# Fitting a minibinder to a sigma-70 factor

The starting design is a 93-residue helical minibinder that lays its first two helices across a mostly helical surface of its target, an RNA polymerase sigma-70 factor from Niabella. Every structure and binding verdict here comes from computation, not measurement.

Target sequence: MLIAKDDQRAFRDLFNLFAERLTAFSYSITRNRDAASEVLDTVFIKLWKNRRSLADVQNLTIYLYAAVKNASLNYLARKANENQTQPFDFINIQLTHDELPDQKLISAEIFEKIKKAVDELPTRCKMIFKLVREDGLKYKEVARVLNISENTVDAQMVIAVKRIGASVRHYFDYFPGRFQKKQ

Starting design: SEEEERKLFAFLMLGVKAFMYLNLAIDLAQKAGDKELVNELVAKMTYVLDQMLKFGSGDPDSVVGDDDIDEMERRADEAEATYEILKAEAAAQ

Structure prediction before any mutation:
Amino acid sequence: MLIAKDDQRAFRDLFNLFAERLTAFSYSITRNRDAASEVLDTVFIKLWKNRRSLADVQNLTIYLYAAVKNASLNYLARKANENQTQPFDFINIQLTHDELPDQKLISAEIFEKIKKAVDELPTRCKMIFKLVREDGLKYKEVARVLNISENTVDAQMVIAVKRIGASVRHYFDYFPGRFQKKQ
Amino acid sequence: SEEEERKLFAFLMLGVKAFMYLNLAIDLAQKAGDKELVNELVAKMTYVLDQMLKFGSGDPDSVVGDDDIDEMERRADEAEATYEILKAEAAAQ
Repeated sequence: MLIAKDDQRAFRDLFNLFAERLTAFSYSITRNRDAASEVLDTVFIKLWKNRRSLADVQNLTIYLYAAVKNASLNYLARKANENQTQPFDFINIQLTHDELPDQKLISAEIFEKIKKAVDELPTRCKMIFKLVREDGLKYKEVARVLNISENTVDAQMVIAVKRIGASVRHYFDYFPGRFQKKQ
Repeated sequence: SEEEERKLFAFLMLGVKAFMYLNLAIDLAQKAGDKELVNELVAKMTYVLDQMLKFGSGDPDSVVGDDDIDEMERRADEAEATYEILKAEAAAQ
């Protein structure tokens, strides 16, 4: 027998606990804010309709991330069928900061290079990296969400951190005196 | 705000130093076949990246303080020491 108030409160608490992280995860796949919101709504509406099965779920976190992954990938498959992919137009964004101090400009460049390096990771590599860093999933949990081996998660994390580190290496190599060398 | 910009710059450049040495250490740990060390170094690099993205975002709730700089400097020094140890071990083979 359902006690609707208690079940609704518990369900609302579950939604509030995960909504931000799951929406961000879906956005990392769909690259569309409205799609990510729709994916999240779809997943949680279905979960509420089947709420009696919640007691049988061993790991709700893995269940929710897998459901969001699948719904996000289904969105991409539908979008590809509806629209032929067009190259997105590059907006020539000139960040002209003629009055910025060198330090502020360099800081902005470092931040943007790291962001770009993450965005340019291959799709599976990027999903693995973001699940670990942004969602705090352990490697075992990532492996289950993506249905891959833990060894694959290990290897992809190495690739990710190496690519991101390389993106900012020149700030170390080309800024003499920015870091004191021991000698 | 000028002070905040100087602290952010120092923090990010220490993060770059940590990245460089952690990358080099990962290469050596992989060549040595030490998977546990590789995973440890990747976790350290992920933490440094997370901190740089947090403080580099421009979020007014994420402002670099002296404790943050001290911690990143400690991490950069640790990464350099780890690399030098692994480099010496590789050269002894």

Binder helix 1 runs from target K104 past an aromatic cluster (Y171, F172, F175, F179) to K162. Helix 2 lies against target V161, F129, R133 and F111. Throughout, residues numbered above 100 are the target's and the rest are the binder's. Each step mutates the template, meaning the best design so far.

## Step 1: D27Y+Q30A

Q: On helix 1, D27 forms a salt bridge with target K162, and Q30 hydrogen-bonds to the same lysine. Is D27Y+Q30A likely to harm binding?

A: Yes, it is predicted to be very harmful, so the starting design remains the template. Neither new residue keeps a steady target contact. The likely cost is leaving K162 without these polar partners.

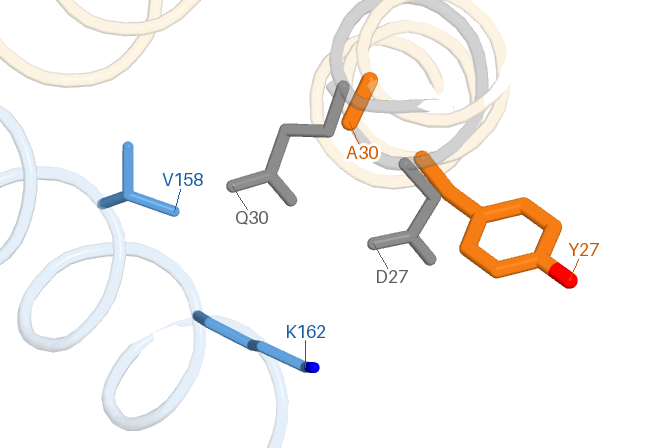
D27Y+Q30A near target V158 and K162, with old side chains gray, new ones orange and target residues blue. Only one of the repeated predictions is pictured each time, with dashes for its possible hydrogen bonds; the description keeps to bonds found in a majority of the models.

## Step 2: L14I+N23Q

Q: On helix 1, L14 only grazes target F179, and N23 grazes K162. What happens to binding with L14I+N23Q?

A: It likely stays put, and the template is unchanged. I14 now rests against F179 and Q23 against K162, but these conservative swaps appear to add little.

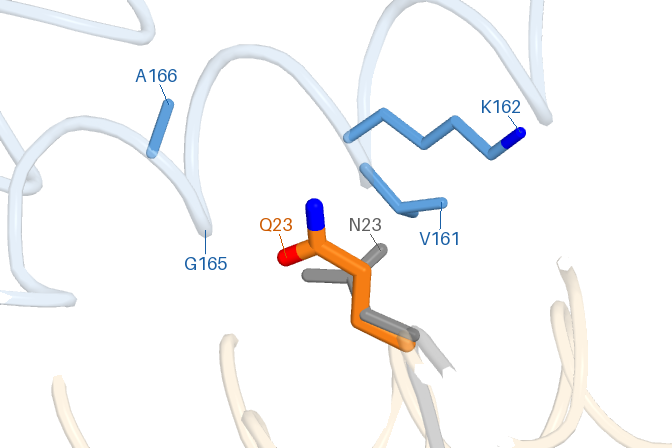
N23Q beside target V161, K162, G165 and A166.

## Step 3: E5N+L53I

Q: E5 on helix 1 forms a salt bridge with target K104, while L53 on helix 2 touches F111, I114 and R133. Which way does E5N+L53I shift affinity?

A: Downward; predicted affinity drops, and the pair is discarded. N5 touches K104 without pairing charges, and I53 keeps only I114. The missing charge, a poorer fit of branched isoleucine, or both may be responsible.

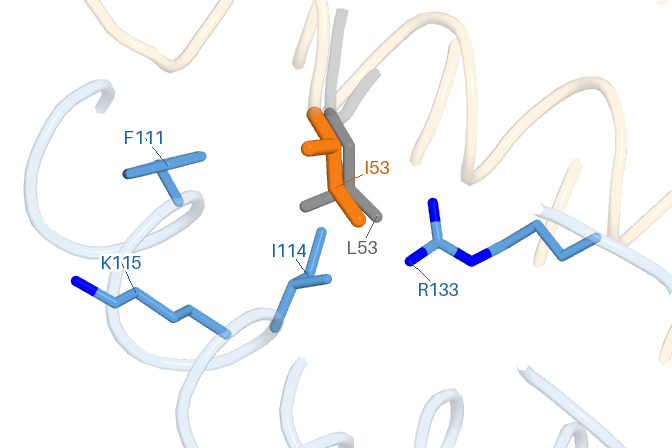
L53I with target F111, I114, K115 and R133.

## Step 4: F9S+V42M

Q: F9 on helix 1 leans on target Q103 and I106, and V42 on helix 2 meets M157, V158 and V161. Is F9S+V42M a gain, loss or wash?

A: A large predicted loss, so the template stands. M42 keeps valine's neighbours, but S9 only brushes S107, and binder E5 leaves K104. Removing the ring may loosen this end of helix 1, though methionine could also contribute.

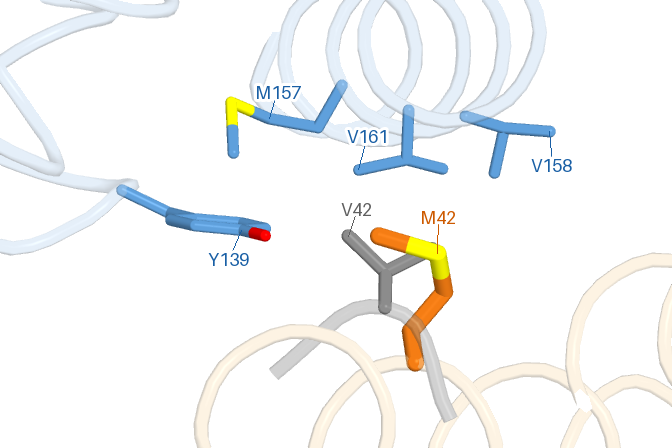
V42M among target Y139, M157, V158 and V161.

## Step 5: E5Y+D50Y

Q: E5 pairs with target K104, and D50 on helix 2 with R133. Does E5Y+D50Y sacrifice binding strength?

A: Yes, predicted strength falls sharply, and neither mutation is kept. The tyrosines touch the same partners, but the salt bridges disappear. Aromatic bulk seems a poor substitute for negative charge beside these basic residues.

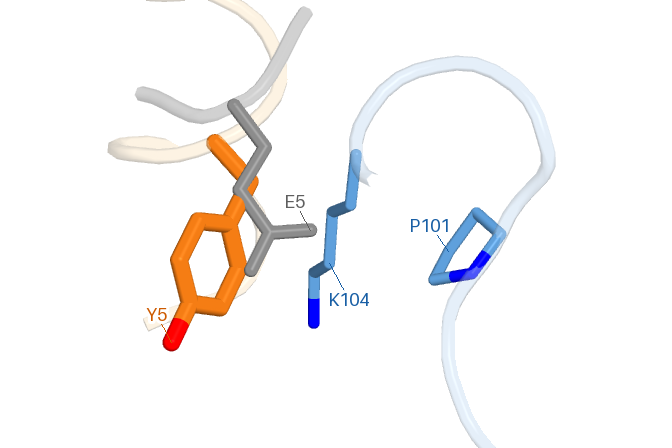
E5Y near target P101 and K104.

## Step 6: M13W+K17T

Q: On helix 1, M13 sits among target Y171, F175, R178 and F179, while K17 lies along F172 and F179. Is M13W+K17T likely to hurt binding?

A: Yes, severe harm is predicted, and the template stays. W13 loses R178, and T17 scarcely reaches F172. Threonine may be too short to cover the rings, and tryptophan may adapt less well than flexible methionine.

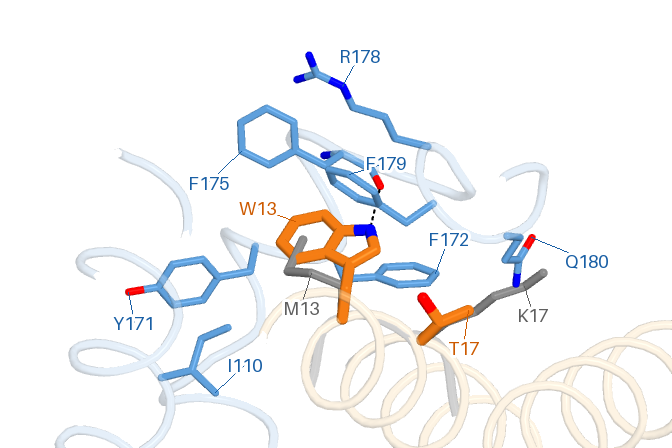
M13W+K17T with target residues including Y171, F172, F175, R178 and F179.

## Step 7: L49N+E80N

Q: L49 on helix 2 nestles against target F129 and I164, whereas E80 on helix 3 has no lasting target contact. What happens to binding with L49N+E80N?

A: It likely goes far down, and the variant is dropped. It cannot be placed reliably on the target, so its contacts are unknown. A polar amide in the greasy site of L49 is a plausible cause, although E80N is not tested separately.

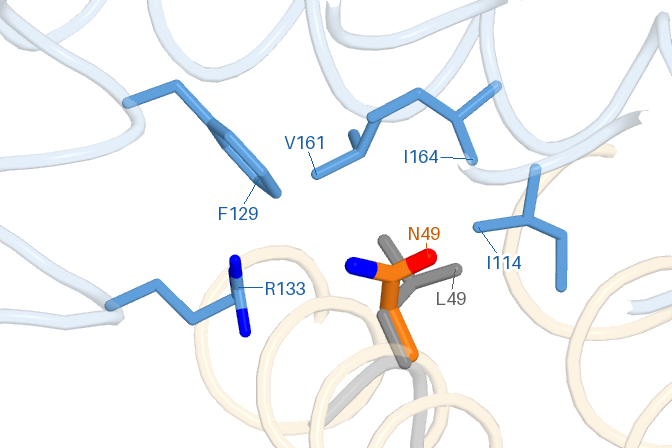
L49N overlaid on the earlier design's pose, near target I114, F129, R133, V161 and I164.

## Step 8: F9L+K17G

Q: F9 contacts target Q103 and I106, and K17 contacts F172 and F179. In which direction does F9L+K17G move affinity?

A: Steeply downward in the prediction, leaving the template as it is. L9 touches I106 and S107 but loses Q103, and G17 hardly meets F172. Both mutations remove packing surface, and glycine may also destabilize the helix.

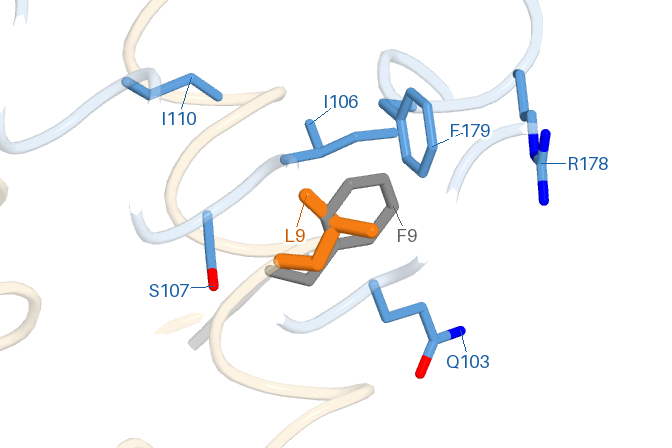
F9L with target residues including Q103, I106, S107 and F179.

## Step 9: F9E+D27P

Q: F9 covers target Q103 and I106, while D27 pairs with K162. Is F9E+D27P a gain, loss or wash?

A: A heavy predicted loss, and it is set aside. E9 touches L105 and hydrogen-bonds to S107, but P27 loses K162, and binder E5 and L8 lose their partners. Proline probably distorts helix 1, and glutamate may be ill suited to a site beside nonpolar I106.

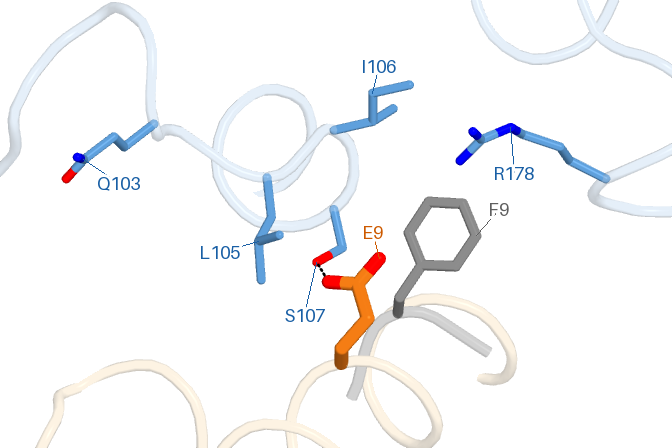
F9E near target Q103, L105, I106, S107 and R178.

## Step 10: K17L+V38K

Q: K17 rests on target F172 and F179, and V38 on helix 2 skims V158. Does K17L+V38K sacrifice binding strength?

A: Yes, a great deal of predicted strength, so neither is carried forward. L17 trades F172 for R178, while K38 meets V158 and forms a salt bridge with D154. Meanwhile binder V16 loses F172, Q30 its bond to K162, and V42 its contact with V158. These disruptions may outweigh the new bridge.

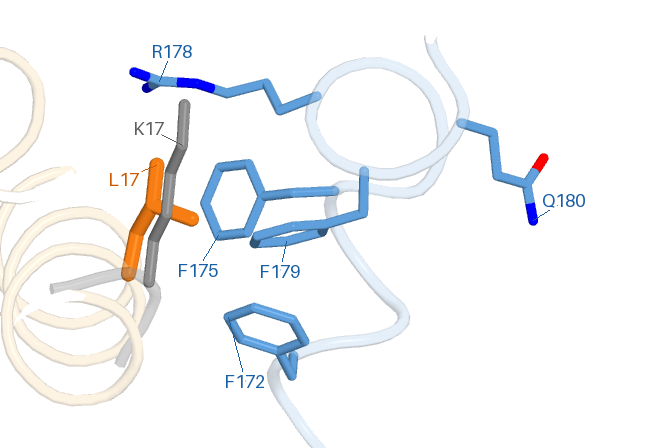
K17L beside target F172, F175, R178, F179 and Q180.

## Step 11: V16F+D27E

Q: V16 on helix 1 is surrounded by target I110, V168, Y171, F172 and F179, and D27 pairs with K162. Is V16F+D27E likely to be harmful?

A: Yes, predicted binding is far worse, and the template holds. F16 keeps the same neighbours, but the binder shifts, E5 and L8 lose their contacts, and E27 fails to hold K162. The ring may be too large for this pocket, and the shift makes glutamate's own effect hard to judge.

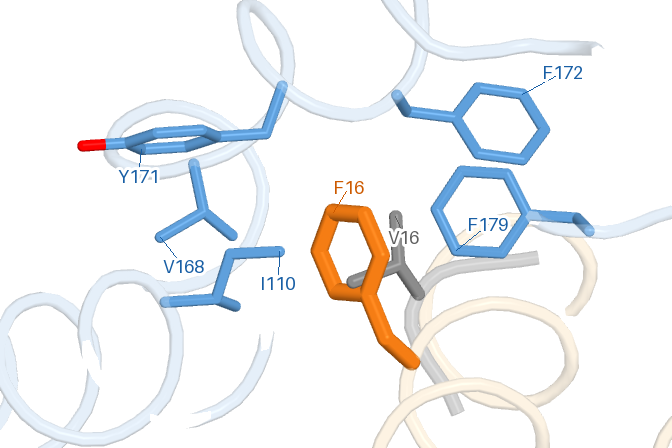
V16F among target I110, V168, Y171, F172 and F179.

## Step 12: M45L+G56V

Q: On helix 2, M45 touches target V161, and G56 just reaches F111. What happens to binding with M45L+G56V?

A: It likely stays about level, and the pair is not adopted. L45 keeps V161, V56 settles on F111, and binder N23 gains a hydrogen bond to the V161 backbone. However, binder V42, M52 and S57 lose V158, I114 and F111 respectively, so gains and losses may cancel.

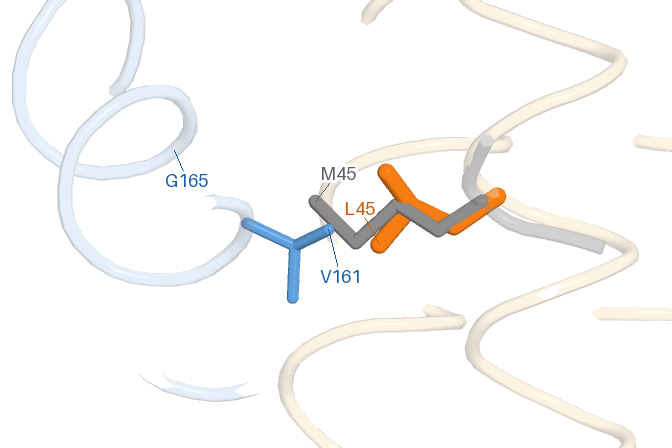
M45L next to target V161 and G165.

## Step 13: V16L+L53R

Q: V16 fills the pocket between target I110, V168 and the aromatic cluster, while L53 meets F111, I114 and R133. Which way does V16L+L53R shift affinity?

A: Downward; predicted affinity plunges, and the template is retained. L16 loses Y171 and F172. R53 forms a salt bridge with E134, but gives up leucine's packing and brings positive charge close to R133. Poor pocket fit and repulsion could both contribute.

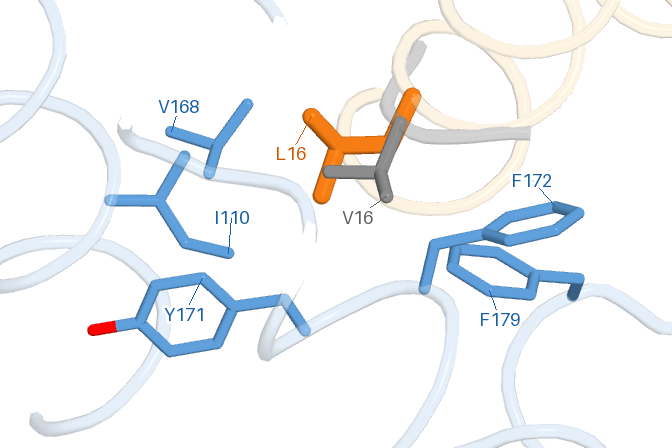
V16L among target I110, V168, Y171, F172 and F179.

## Step 14: L12M+M20F

Q: On helix 1, L12 touches target S107, and M20 touches F172. Is L12M+M20F a gain, loss or wash?

A: A predicted gain, and this variant becomes the template. M12 reaches I110 and F111, while F20 keeps F172 and adds R169. Flexible methionine seems to find better nonpolar partners, and the ring offers a broad packing face, but their contributions are not separated here.

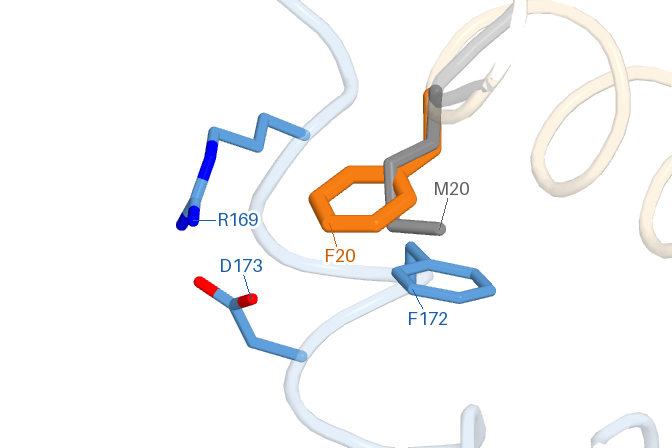
M20F beside target R169, F172 and D173.

## Step 15: F20R+K35R

Q: F20 lies against target R169 and F172, while K35 on helix 2 hydrogen-bonds to N151 and pairs with D154. Does F20R+K35R sacrifice binding strength?

A: No, predicted strength is about preserved, and the template keeps F20 and K35. R35 repeats lysine's interactions. R20 lies on F172 and hydrogen-bonds to its backbone, although binder K17 and Y21 lose that ring. Position 20 apparently need not be aromatic.

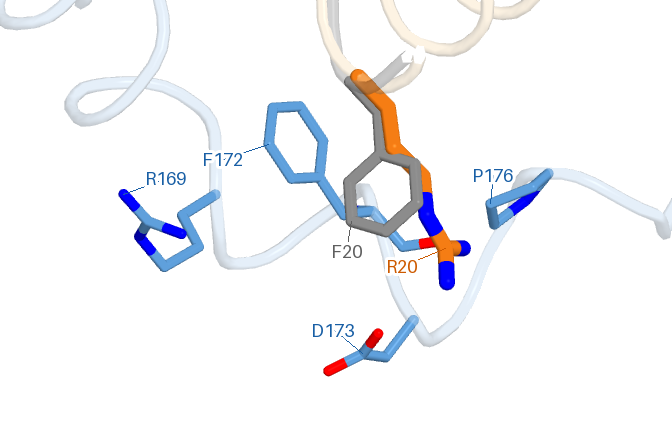
F20R near target R169, F172, D173 and P176.

## Step 16: K17E+T46L

Q: K17 lies along target F172 and F179, and T46 on helix 2 touches R133. Is K17E+T46L likely to harm binding?

A: No, it is likely beneficial, and both mutations join the template. E17 keeps F172 and forms a salt bridge with R178, while L46 reaches nonpolar F129 and M157. Unlike threonine, glycine or leucine at 17, glutamate both stays against F172 and complements a nearby charge. Either mutation, or both, could explain the gain.

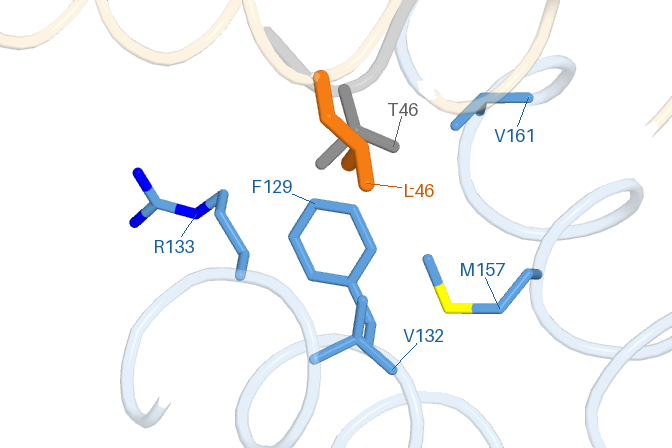
T46L among target F129, V132, R133, M157 and V161.

## The resulting design

The best design overall carries L12M+K17E+M20F+L46 in place of T46 and is predicted to bind better than the start.

Final sequence: SEEEERKLFAFMMLGVEAFFYLNLAIDLAQKAGDKELVNELVAKMLYVLDQMLKFGSGDPDSVVGDDDIDEMERRADEAEATYEILKAEAAAQ

Its interface is modelled with confidence. Helix 3 also takes part, with binder D70 pairing with target K181, D77 with R178, and E73 with both. Binder E5 still touches K104, though without the salt bridge.

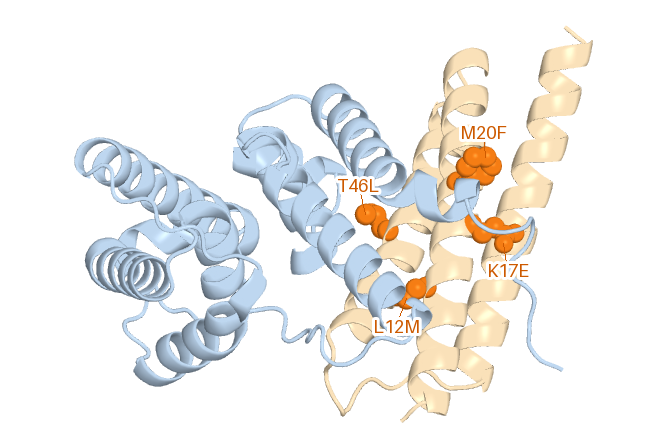
The final complex, with the target pale blue, the binder pale orange and side chains that differ from the start as orange spheres.

## What this target wants

Because mutations come in pairs, preferences at single positions are inferences. The predictions favor a closely fitted nonpolar core. On binder helix 1, that means a ring at 9, methionine at 12 and 13, compact valine at 16, and phenylalanine or arginine at 20 against target F172. On helix 2, it means valine at 42 and leucines at 46, 49 and 53, covering the surface from target M157 through F129 to F111.

Around that core, they favor polar partners matched to the target's charges: binder E17 for R178, D27 and Q30 for K162, D50 for R133, and a basic residue at 35 for D154. They argue against enlarging 16, shrinking 9, making 49 polar, placing positive charge at 53, and putting glycine at 17 or proline at 27. A new salt bridge looks worthwhile only when the surrounding packing largely survives.